# A nanobody against a DUF6908 domain-containing protein

Target, the DUF6908 domain-containing protein (possibly one domain of it): MANIYSRIYKKLEGLGVMDVTESVHLKSQGFMDLVIERLQENHYSLTHYFEQNGDLCPDPDMTIKIVPEMKIAEALTYQDQFCYRVVYPDLEHVNIKAKKELNAFLDQWLSNLKEQGFTWYKVPR

Starting nanobody: QVQLVESGGGLVQAGGSLRLSCAASRSISNLLIMGWYRQAPGKQRELVADIFLNYLATYADSVKGRFTIARDNAKNTAYLQMNSLKPEDTAVYYCNALNLTPNREVLWGQGTQVTVSS

Predicted complex (target, then binder):
Amino acid sequence: MANIYSRIYKKLEGLGVMDVTESVHLKSQGFMDLVIERLQENHYSLTHYFEQNGDLCPDPDMTIKIVPEMKIAEALTYQDQFCYRVVYPDLEHVNIKAKKELNAFLDQWLSNLKEQGFTWYKVPR
Amino acid sequence: QVQLVESGGGLVQAGGSLRLSCAASRSISNLLIMGWYRQAPGKQRELVADIFLNYLATYADSVKGRFTIARDNAKNTAYLQMNSLKPEDTAVYYCNALNLTPNREVLWGQGTQVTVSS
């Protein structure tokens, strides 16, 4: 059975995340846009937006760390309009429940995005 | 506001060594990633080394075996020991950090010049 972190990496690779140099807009008919942003080398955000009262609201936004040498990736944060969750609240601690839940969510979310047929469209910063 | 301050750059002869330091202007325990990028004239900025938490270091292939990154968590300070320096290492070195709490923020220093003479 494949390691969840290796599955996440493979799904990110398939979506083209590692090719993003600044940001890119991914589009698919009938679904909210997905924005991929490179925060720094090997660190990305994925953000799904919906419109509420004329404003674009992220739901969710996730920060992701890549370890290319090991071909793994993991979620670091999750944010929506209700909560902000972190896997590593400081340098000495890991929130084990958040680590498990956020990576399971990310793994499934990436599968959904692939099935929804997003079109990669590069948007300058 | 947190600022990153680099030190330790300068002019050095090929084969020599330098140690770069990068300190956060305030002591905060949530800089999960600290490290260095460099930019030589006419080239794009590239990752040199970073360290996740205290243990997972990443190095550019061109510096593996010559450079070592470490951090002192009590001081939120990262160090880059640069040995066996080559003229190709000449660049402005920028400290970088990722802060995730309370908000996601990418931090950059002002840069320090490293010049390696042949």
């Amino acid at each position: 059975m494949a390691n969840i972190y290796s599955r996440i990496y493979k799904k990110l690779e398939g979506l083209g995340v590692m090719d993003v140099t600044e940001s890119v807009h991914l589009k698919s008919q009938g679904f909210m846009d997905l924005v991929i942003e490179r925060l720094q080398e090997n660190h990305y955000s994925l953000t799904h937006y919906f419109e509420q009262n004329g404003d674009l609201c992220p739901d969710p936004d996730m920060t992701i760390k890549i370890v290319p040498e090991m071909k793994i990736a993991e979620a670091l944060t999750y944010q929506d309009q209700f909560c902000y969750r972190v896997v590593y609240p400081d340098l000495e601690h890991v929130n084990i429940k958040a680590k498990k839940e956020l990576n399971a969510f990310l793994d499934q979310w990436l599968s959904n995005l692939k099935e929804q047929g997003f079109t990669w469209y590069k948007v300058p910063r | 506001q947190v600022q990153l301050v680099e030190s330790g750059g300068g002019l050095v002869q090929a084969g020599g060594s330098l140690r770069l330091s990068c300190a956060a202007s305030r002591s905060i325990s949530n800089l999960l990633i600290m490290g260095w990028y460099r930019q030589a004239p006419g080239k794009q900025r590239e990752l040199v080394a970073d360290i996740f938490l205290n243990y997972l270091a990443t190095y550019a292939d061109s510096v593996k075996g010559r450079f070592t990154i470490a951090r002192d968590n009590a001081k939120n300070t990262a160090y880059l020991q640069m040995n066996s320096l080559k003229p190709e290492d000449t660049a402005v070195y920028y400290c970088n950090a990722l802060n995730l709490t309370p908000n996601r923020e990418v931090l950059w220093g002002q840069g320090t010049q490293v010049t390696v003479s042949s």

The site lay across the target's strands and adjoining loops. The nanobody's CDR3 reached target Leu39, Asp61, Thr63, Leu76 and Tyr84, while CDR1 and CDR2 met target His43, Lys65, Tyr88 and Leu91. The framework added contacts with target Glu41 and Leu91.

All structures and changes in binding came from computation, not experiment. Each mutant was built on and compared with the best design at that point, the parent sequence. Substitutions are always in the nanobody, and numbering is sequential along each chain rather than by an antibody scheme.

## CDR3 and CDR1 over the strands

The first substitution, p.Arg104Pro, removed a CDR3 arginine that lay against target Leu39 and Thr63, hydrogen-bonded to the latter and formed a salt bridge with target Asp61. It was predicted to impair binding. No reliable pose emerged, but proline could supply neither the reach nor the charge of arginine, which probably mattered.

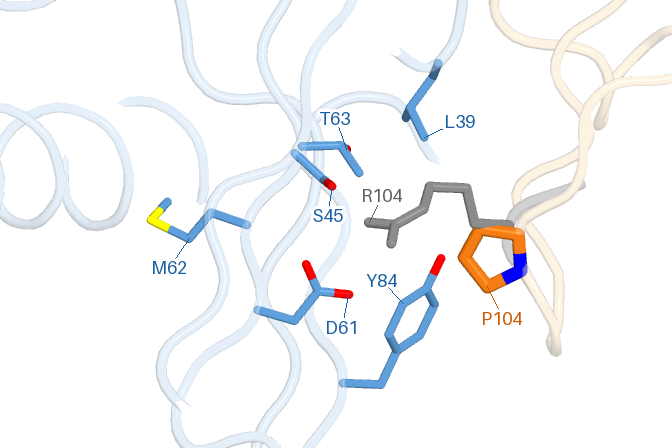
The p.Arg104Pro site, with the old side chain gray, the new one orange and target residues, including Leu39, Asp61 and Thr63, blue. Each close-up shows one of several predicted models, with close polar atoms joined by dashes; the text goes by what most predictions agree on, which may be fewer bonds.

Next came p.Leu32Met, p.Pro102Ile and p.Arg104Gln, replacing a leucine resting on target Tyr88, a proline grazing target Tyr84 and the same arginine. This mutant ranked lower and could not be placed with confidence. Losing the positive charge was a plausible cause, though any of the three could have contributed.

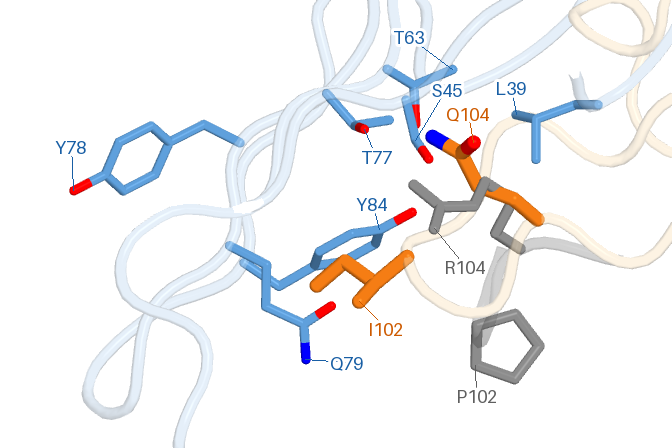
Substitutions p.Arg104Gln and p.Pro102Ile, laid onto the parent's pose near target Leu39, Thr63 and Tyr84.

In CDR1, p.Leu31Asn changed a residue that only brushed target Leu91. The mutant ranked about level with the parent sequence and was not kept. Asparagine made the same marginal contact, and small gains and losses elsewhere may have cancelled.

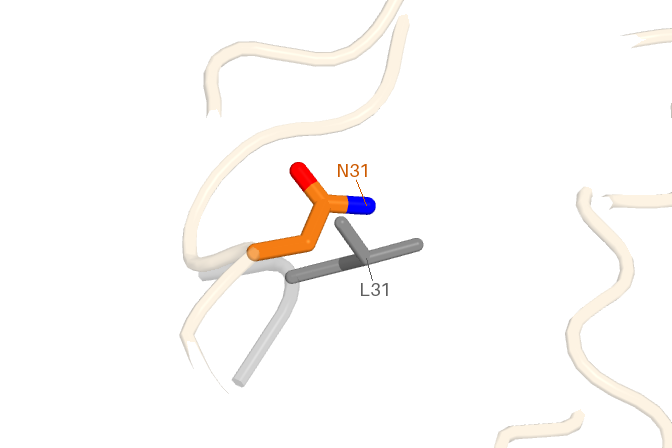
The p.Leu31Asn site, with no target residue close enough to draw.

The substitution p.Ile33Asp put a carboxylate where isoleucine had leaned on target His43. The modelled interface improved, and this became the parent sequence. Aspartate stayed against the histidine, hydrogen-bonded to it and formed a salt bridge with target Lys65. In this pose, having both polar partners within reach probably repaid the cost of desolvating a charge.

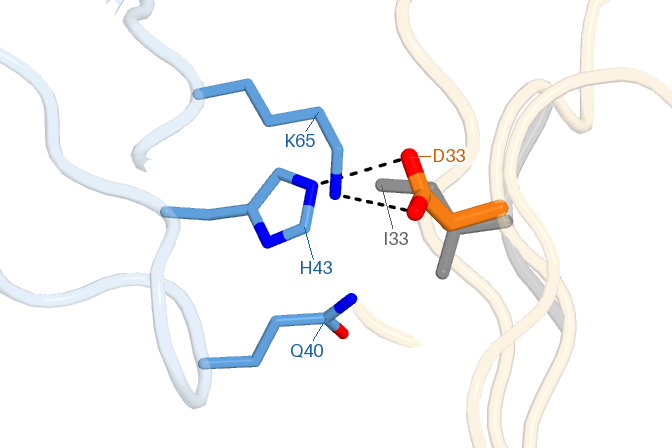
Substitution p.Ile33Asp among target Gln40, His43 and Lys65.

## Around target Tyr88 and Tyr84

Nanobody Phe52, in CDR2, sat against target Lys65, Leu76 and Tyr88. With p.Phe52Met, the design scored far below its parent and had no dependable pose. A flexible chain was presumably a poor replacement for the flat ring on this patch.

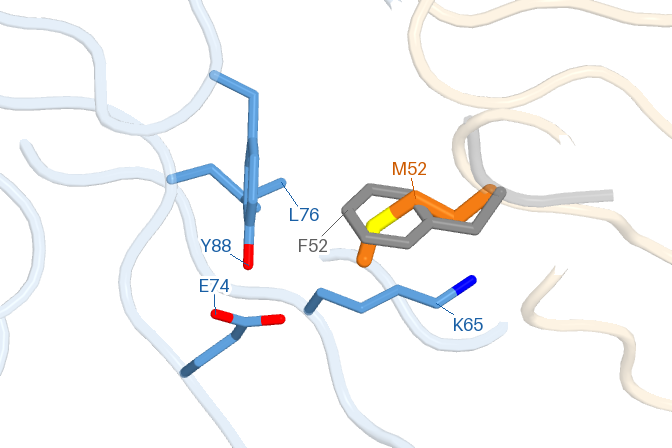
Substitution p.Phe52Met beside target Lys65, Leu76 and Tyr88.

Another mutant combined p.Leu32Val, p.Pro102Gly and p.Val106Arg. The leucine had contacted target Tyr88, the proline now lay on target Tyr84 with a backbone hydrogen bond to target Gln79, and the valine skimmed target Leu39 and Gln40. Together they were expected to reduce affinity sharply. With no trustworthy pose, the damage could not be traced to one position.

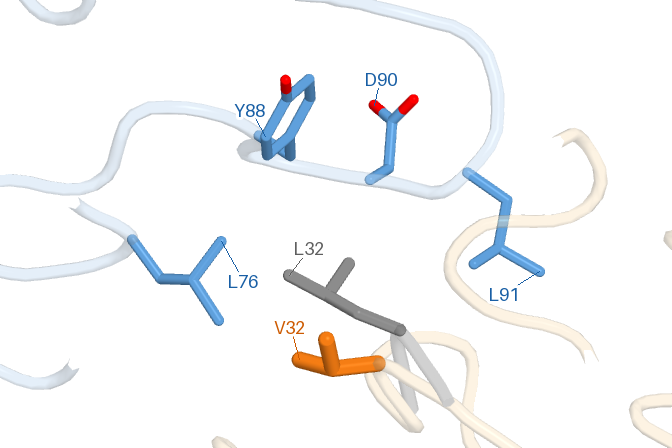
Substitution p.Leu32Val, overlaid on the parent's pose near target Tyr88, Asp90 and Leu91.

The reversion p.Asp33Ile came with p.Phe52Leu and p.Thr101Gly. These removed the aspartate bonded to target His43 and Lys65, the CDR2 ring, and a threonine with little hold on target Tyr84. The modelled interface deteriorated. Isoleucine still met the histidine but made no polar bonds, and leucine scarcely reached target Leu76 and Tyr88, so either loss could have been responsible.

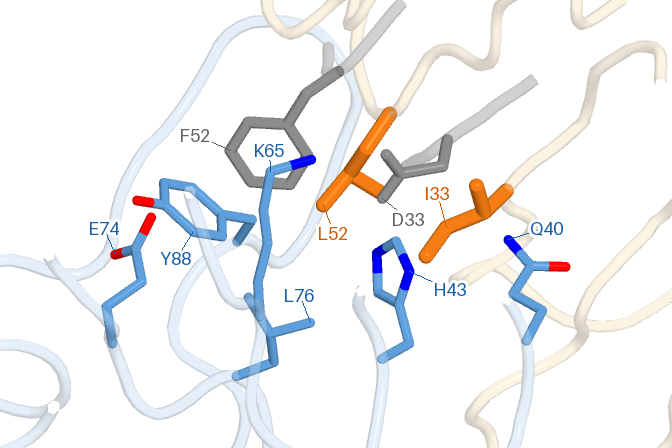
Substitutions p.Phe52Leu and p.Asp33Ile with target His43, Lys65, Leu76 and Tyr88.

With p.Phe52Ala, the ring lying on target Lys65, Leu76 and Tyr88 was cut back to a methyl group. The mutant ranked far lower, and its placement was uncertain. Alanine was probably too small to cover this surface.

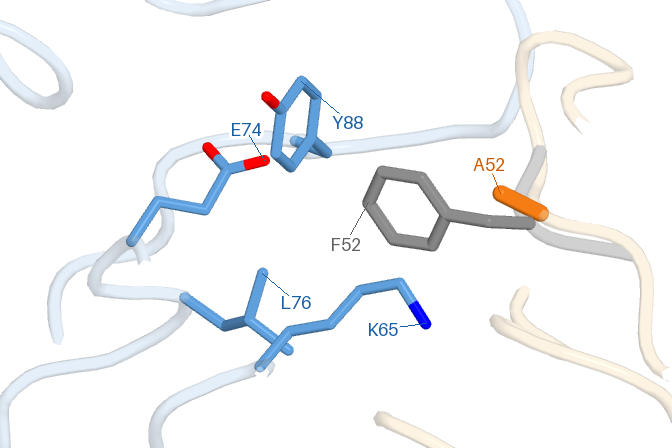
Substitution p.Phe52Ala, superimposed on the parent's pose by target Lys65, Leu76 and Tyr88.

On its own, p.Pro102Gly removed the proline that engaged target Gln79 and Tyr84. It scored below the parent sequence. Glycine made no lasting contact, and even the backbone hydrogen bond disappeared, suggesting that a side chain against the tyrosine helped to seat this part of CDR3.

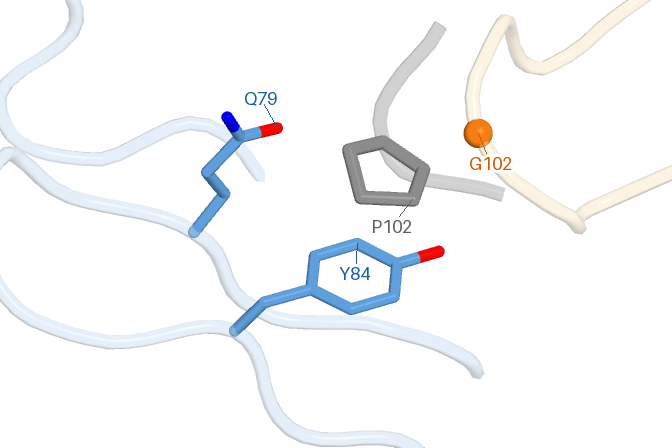
Substitution p.Pro102Gly next to target Gln79 and Tyr84.

The same proline was replaced in p.Pro102Arg, alongside p.Asn54Ile and p.Leu56Asn at CDR2 positions with no stable target contact. This combination was predicted to improve binding, and all three were carried forward. Arginine preserved both of the proline's contacts and added a hydrogen bond to the backbone of target Asp80. Isoleucine settled on target Leu91, while asparagine stayed free. Either the new bond or the hydrophobic contact could have helped.

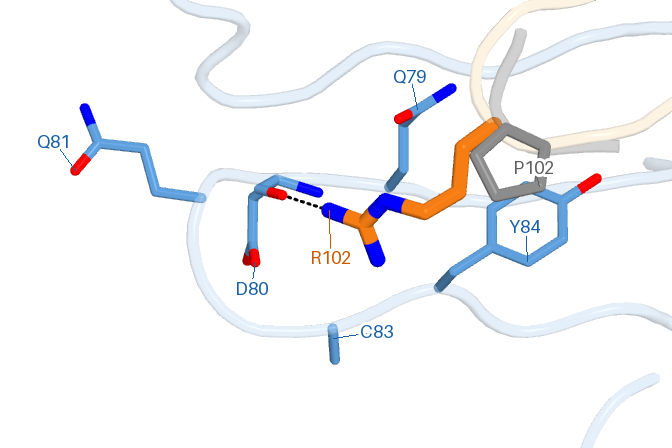
Substitution p.Pro102Arg with target Gln79, Asp80 and Tyr84.

## CDR2 and the target's Leu91 loop

In the new parent sequence, p.Phe52Leu was tried alone, the ring still contacting target Lys65, Leu76 and Tyr88. The modelled interface deteriorated markedly. Leucine retained only the lysine contact and, in this pose, apparently could not reach the two hydrophobic partners.

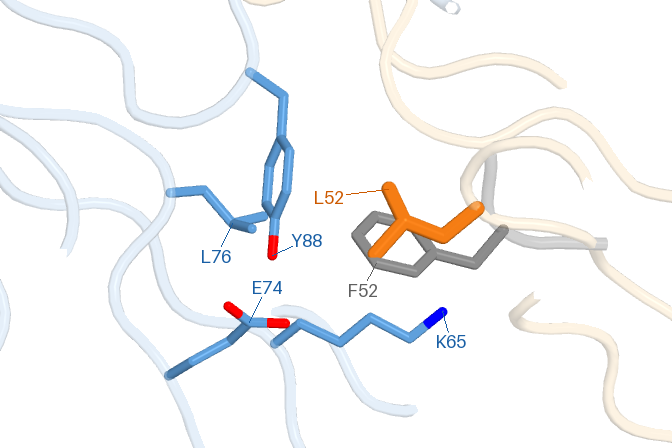
Substitution p.Phe52Leu near target Lys65, Leu76 and Tyr88.

The substitutions p.Leu53Tyr, p.Ile54Leu and p.Leu100Ser altered three aliphatic residues. The first had touched target Tyr88 and Leu91, the second target Leu91, and the third target Leu76 and Thr77, with a backbone hydrogen bond to target Tyr84. The mutant scored far below its parent and yielded no convincing pose. Crowding by tyrosine and lost hydrophobic surface at the serine were both possible causes.

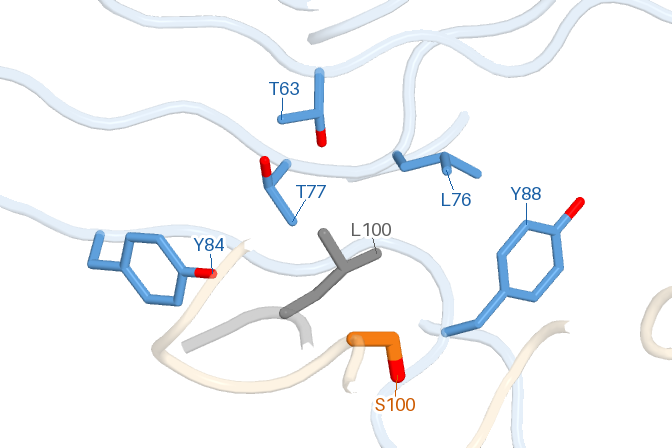
Substitution p.Leu100Ser among target Thr63, Leu76, Thr77 and Tyr84.

Then p.Leu31Asn and p.Phe52Leu were combined with p.Leu53Ser. Nanobody Leu31 had been at the fringe of target Leu91, Phe52 on its usual patch, and Leu53 against target Tyr88 and Leu91. The mutant ranked higher and became the parent sequence.

The pose shifted. Nanobody Asn31 hydrogen-bonded to target Tyr84, Leu52 reached target Leu76 and Tyr88, and Ser53 kept its predecessor's partners. Nanobody Asp33 traded its hydrogen bond to target His43 for one to target Gln40. Singly, in earlier parents, p.Leu31Asn had been neutral and p.Phe52Leu very costly. The smaller serine may have let the nanobody settle where both fitted, but it was never tested alone.

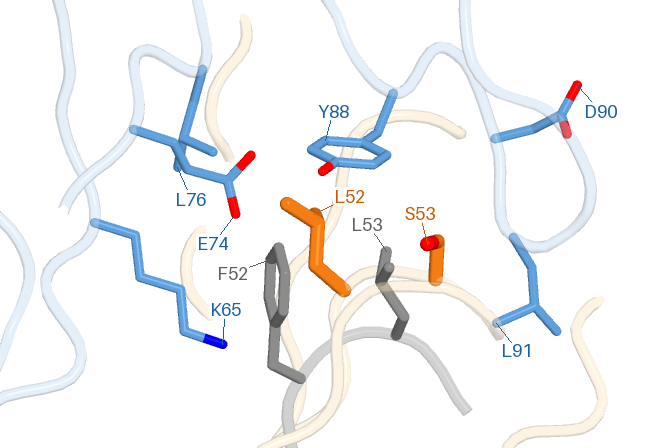
Substitutions p.Phe52Leu and p.Leu53Ser with target Leu76, Tyr88 and Leu91.

## Target His43 and the interface rim

Nanobody Asp33, now holding only target Gln40, was changed by p.Asp33Val. The substitution was expected to enhance affinity and was retained. Valine nestled against target His43, while nanobody Leu47 and Leu100 picked up target Glu41 and Thr77, respectively. With its salt bridge gone, the aspartate probably no longer repaid its desolvation, leaving a compact nonpolar group better suited.

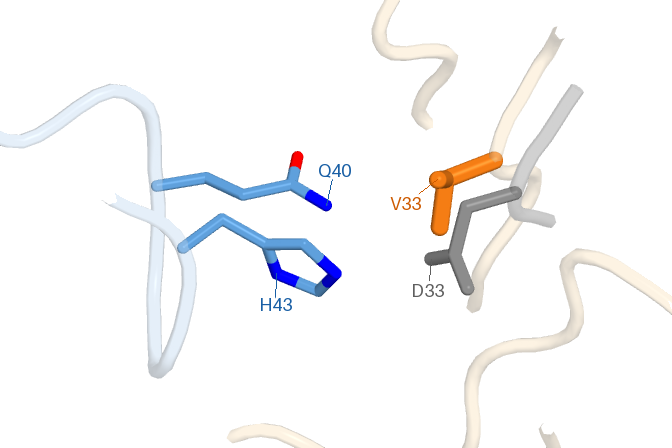
Substitution p.Asp33Val beside target Gln40 and His43.

The pair p.Leu32Ser and p.Asn99Leu changed residues that had no persistent contact with the target. The mutant scored above the parent sequence and replaced it. Neither new side chain engaged the target, so their contacts offered no explanation. The loops may have adjusted, since nanobody Asn31 gained target Val86, and Arg102 and Arg104 gained hydrogen bonds to target Gln79 and Ser45, respectively.

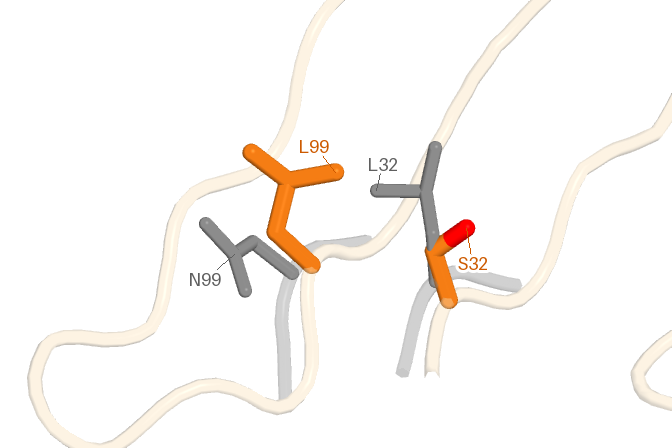
Substitutions p.Leu32Ser and p.Asn99Leu, with no target residue near enough to show.

In the mutant carrying p.Ser29Pro, p.Ala57Ile and p.Asn103Pro, the serine and asparagine had lacked steady partners, and the alanine just reached target Lys65. Predicted binding was essentially unchanged, so the parent sequence stood. The replacements were equally peripheral, which may explain the tolerance, although nanobody Arg102 lost contacts with target Gln79 and Tyr84.

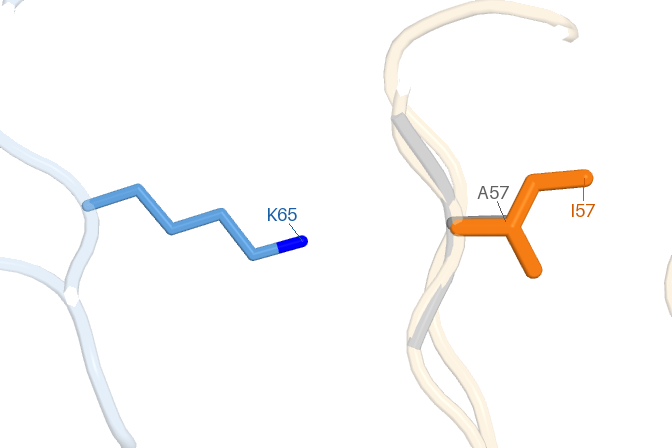
Substitution p.Ala57Ile near target Lys65.

## The patch around target Leu76

The substitutions p.Leu52Tyr and p.Leu100Arg replaced two leucines that shared target Leu76. The first also touched target Tyr88; the second touched target Thr63 and made a backbone hydrogen bond to target Tyr84. They were predicted to impair binding severely.

Tyrosine nevertheless kept its predecessor's contacts, met target Lys65 and hydrogen-bonded to target Glu74, and arginine retained the backbone bond. Elsewhere, nanobody Asn31 and Asn56 lost their hydrogen bonds to target Tyr84 and Lys65, and Ser53 left target Tyr88. One or both of the larger, more polar side chains may have disturbed the surrounding fit.

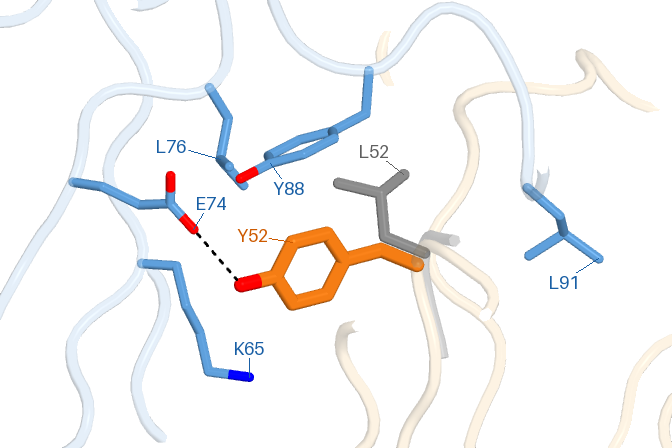
Substitution p.Leu52Tyr among target Lys65, Glu74, Leu76 and Tyr88.

## The whole interface

The best design was the parent sequence established by p.Leu32Ser and p.Asn99Leu, and it ranked far higher than the start. Relative to the start, it also carried p.Leu31Asn, p.Ile33Val, p.Phe52Leu, p.Leu53Ser, p.Asn54Ile, p.Leu56Asn and p.Pro102Arg.

Final nanobody: QVQLVESGGGLVQAGGSLRLSCAASRSISNNSVMGWYRQAPGKQRELVADILSIYNATYADSVKGRFTIARDNAKNTAYLQMNSLKPEDTAVYYCNALLLTRNREVLWGQGTQVTVSS

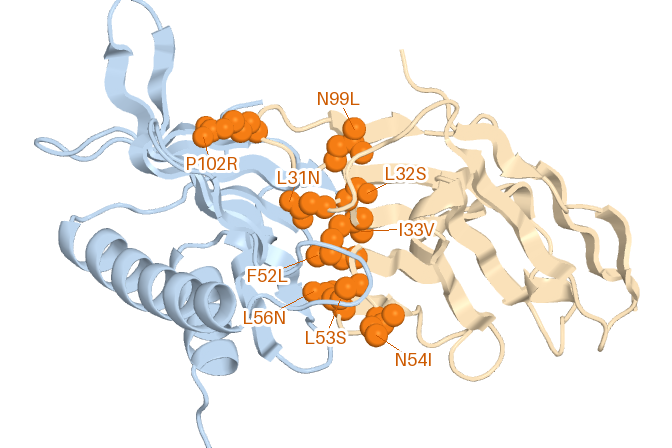
The final complex, with the target pale blue, the nanobody pale orange and side chains that differ from the start as orange spheres.

The predictions favored hydrophobic cover for target Leu76, Tyr88 and Leu91, supplied by nanobody Leu52, Ile54 and Leu100, with Leu98 over target Leu39 and His43. Polar contacts surrounded this center. Nanobody Arg104 paired with target Asp61, Arg102 lay on target Tyr84 while bonding to target Gln79 and Asp80, Asn31 bonded to target Tyr84, and Asn56 to target Lys65 and Glu74. Several of these residues arrived in groups, so their individual worth remained uncertain.

Two nanobody positions seemed to depend on the pose. Phe52 and Asp33 were favored in the original one, whereas the shifted pose, with Asn31 and Ser53, accepted Leu52 and preferred Val33. The predictions argued against removing Arg104, putting glycine at 102, shrinking Phe52 on its own and, less certainly because other substitutions accompanied them, polar replacements for Leu100. They also cautioned against gaining a hydrogen bond at the expense of those already in place.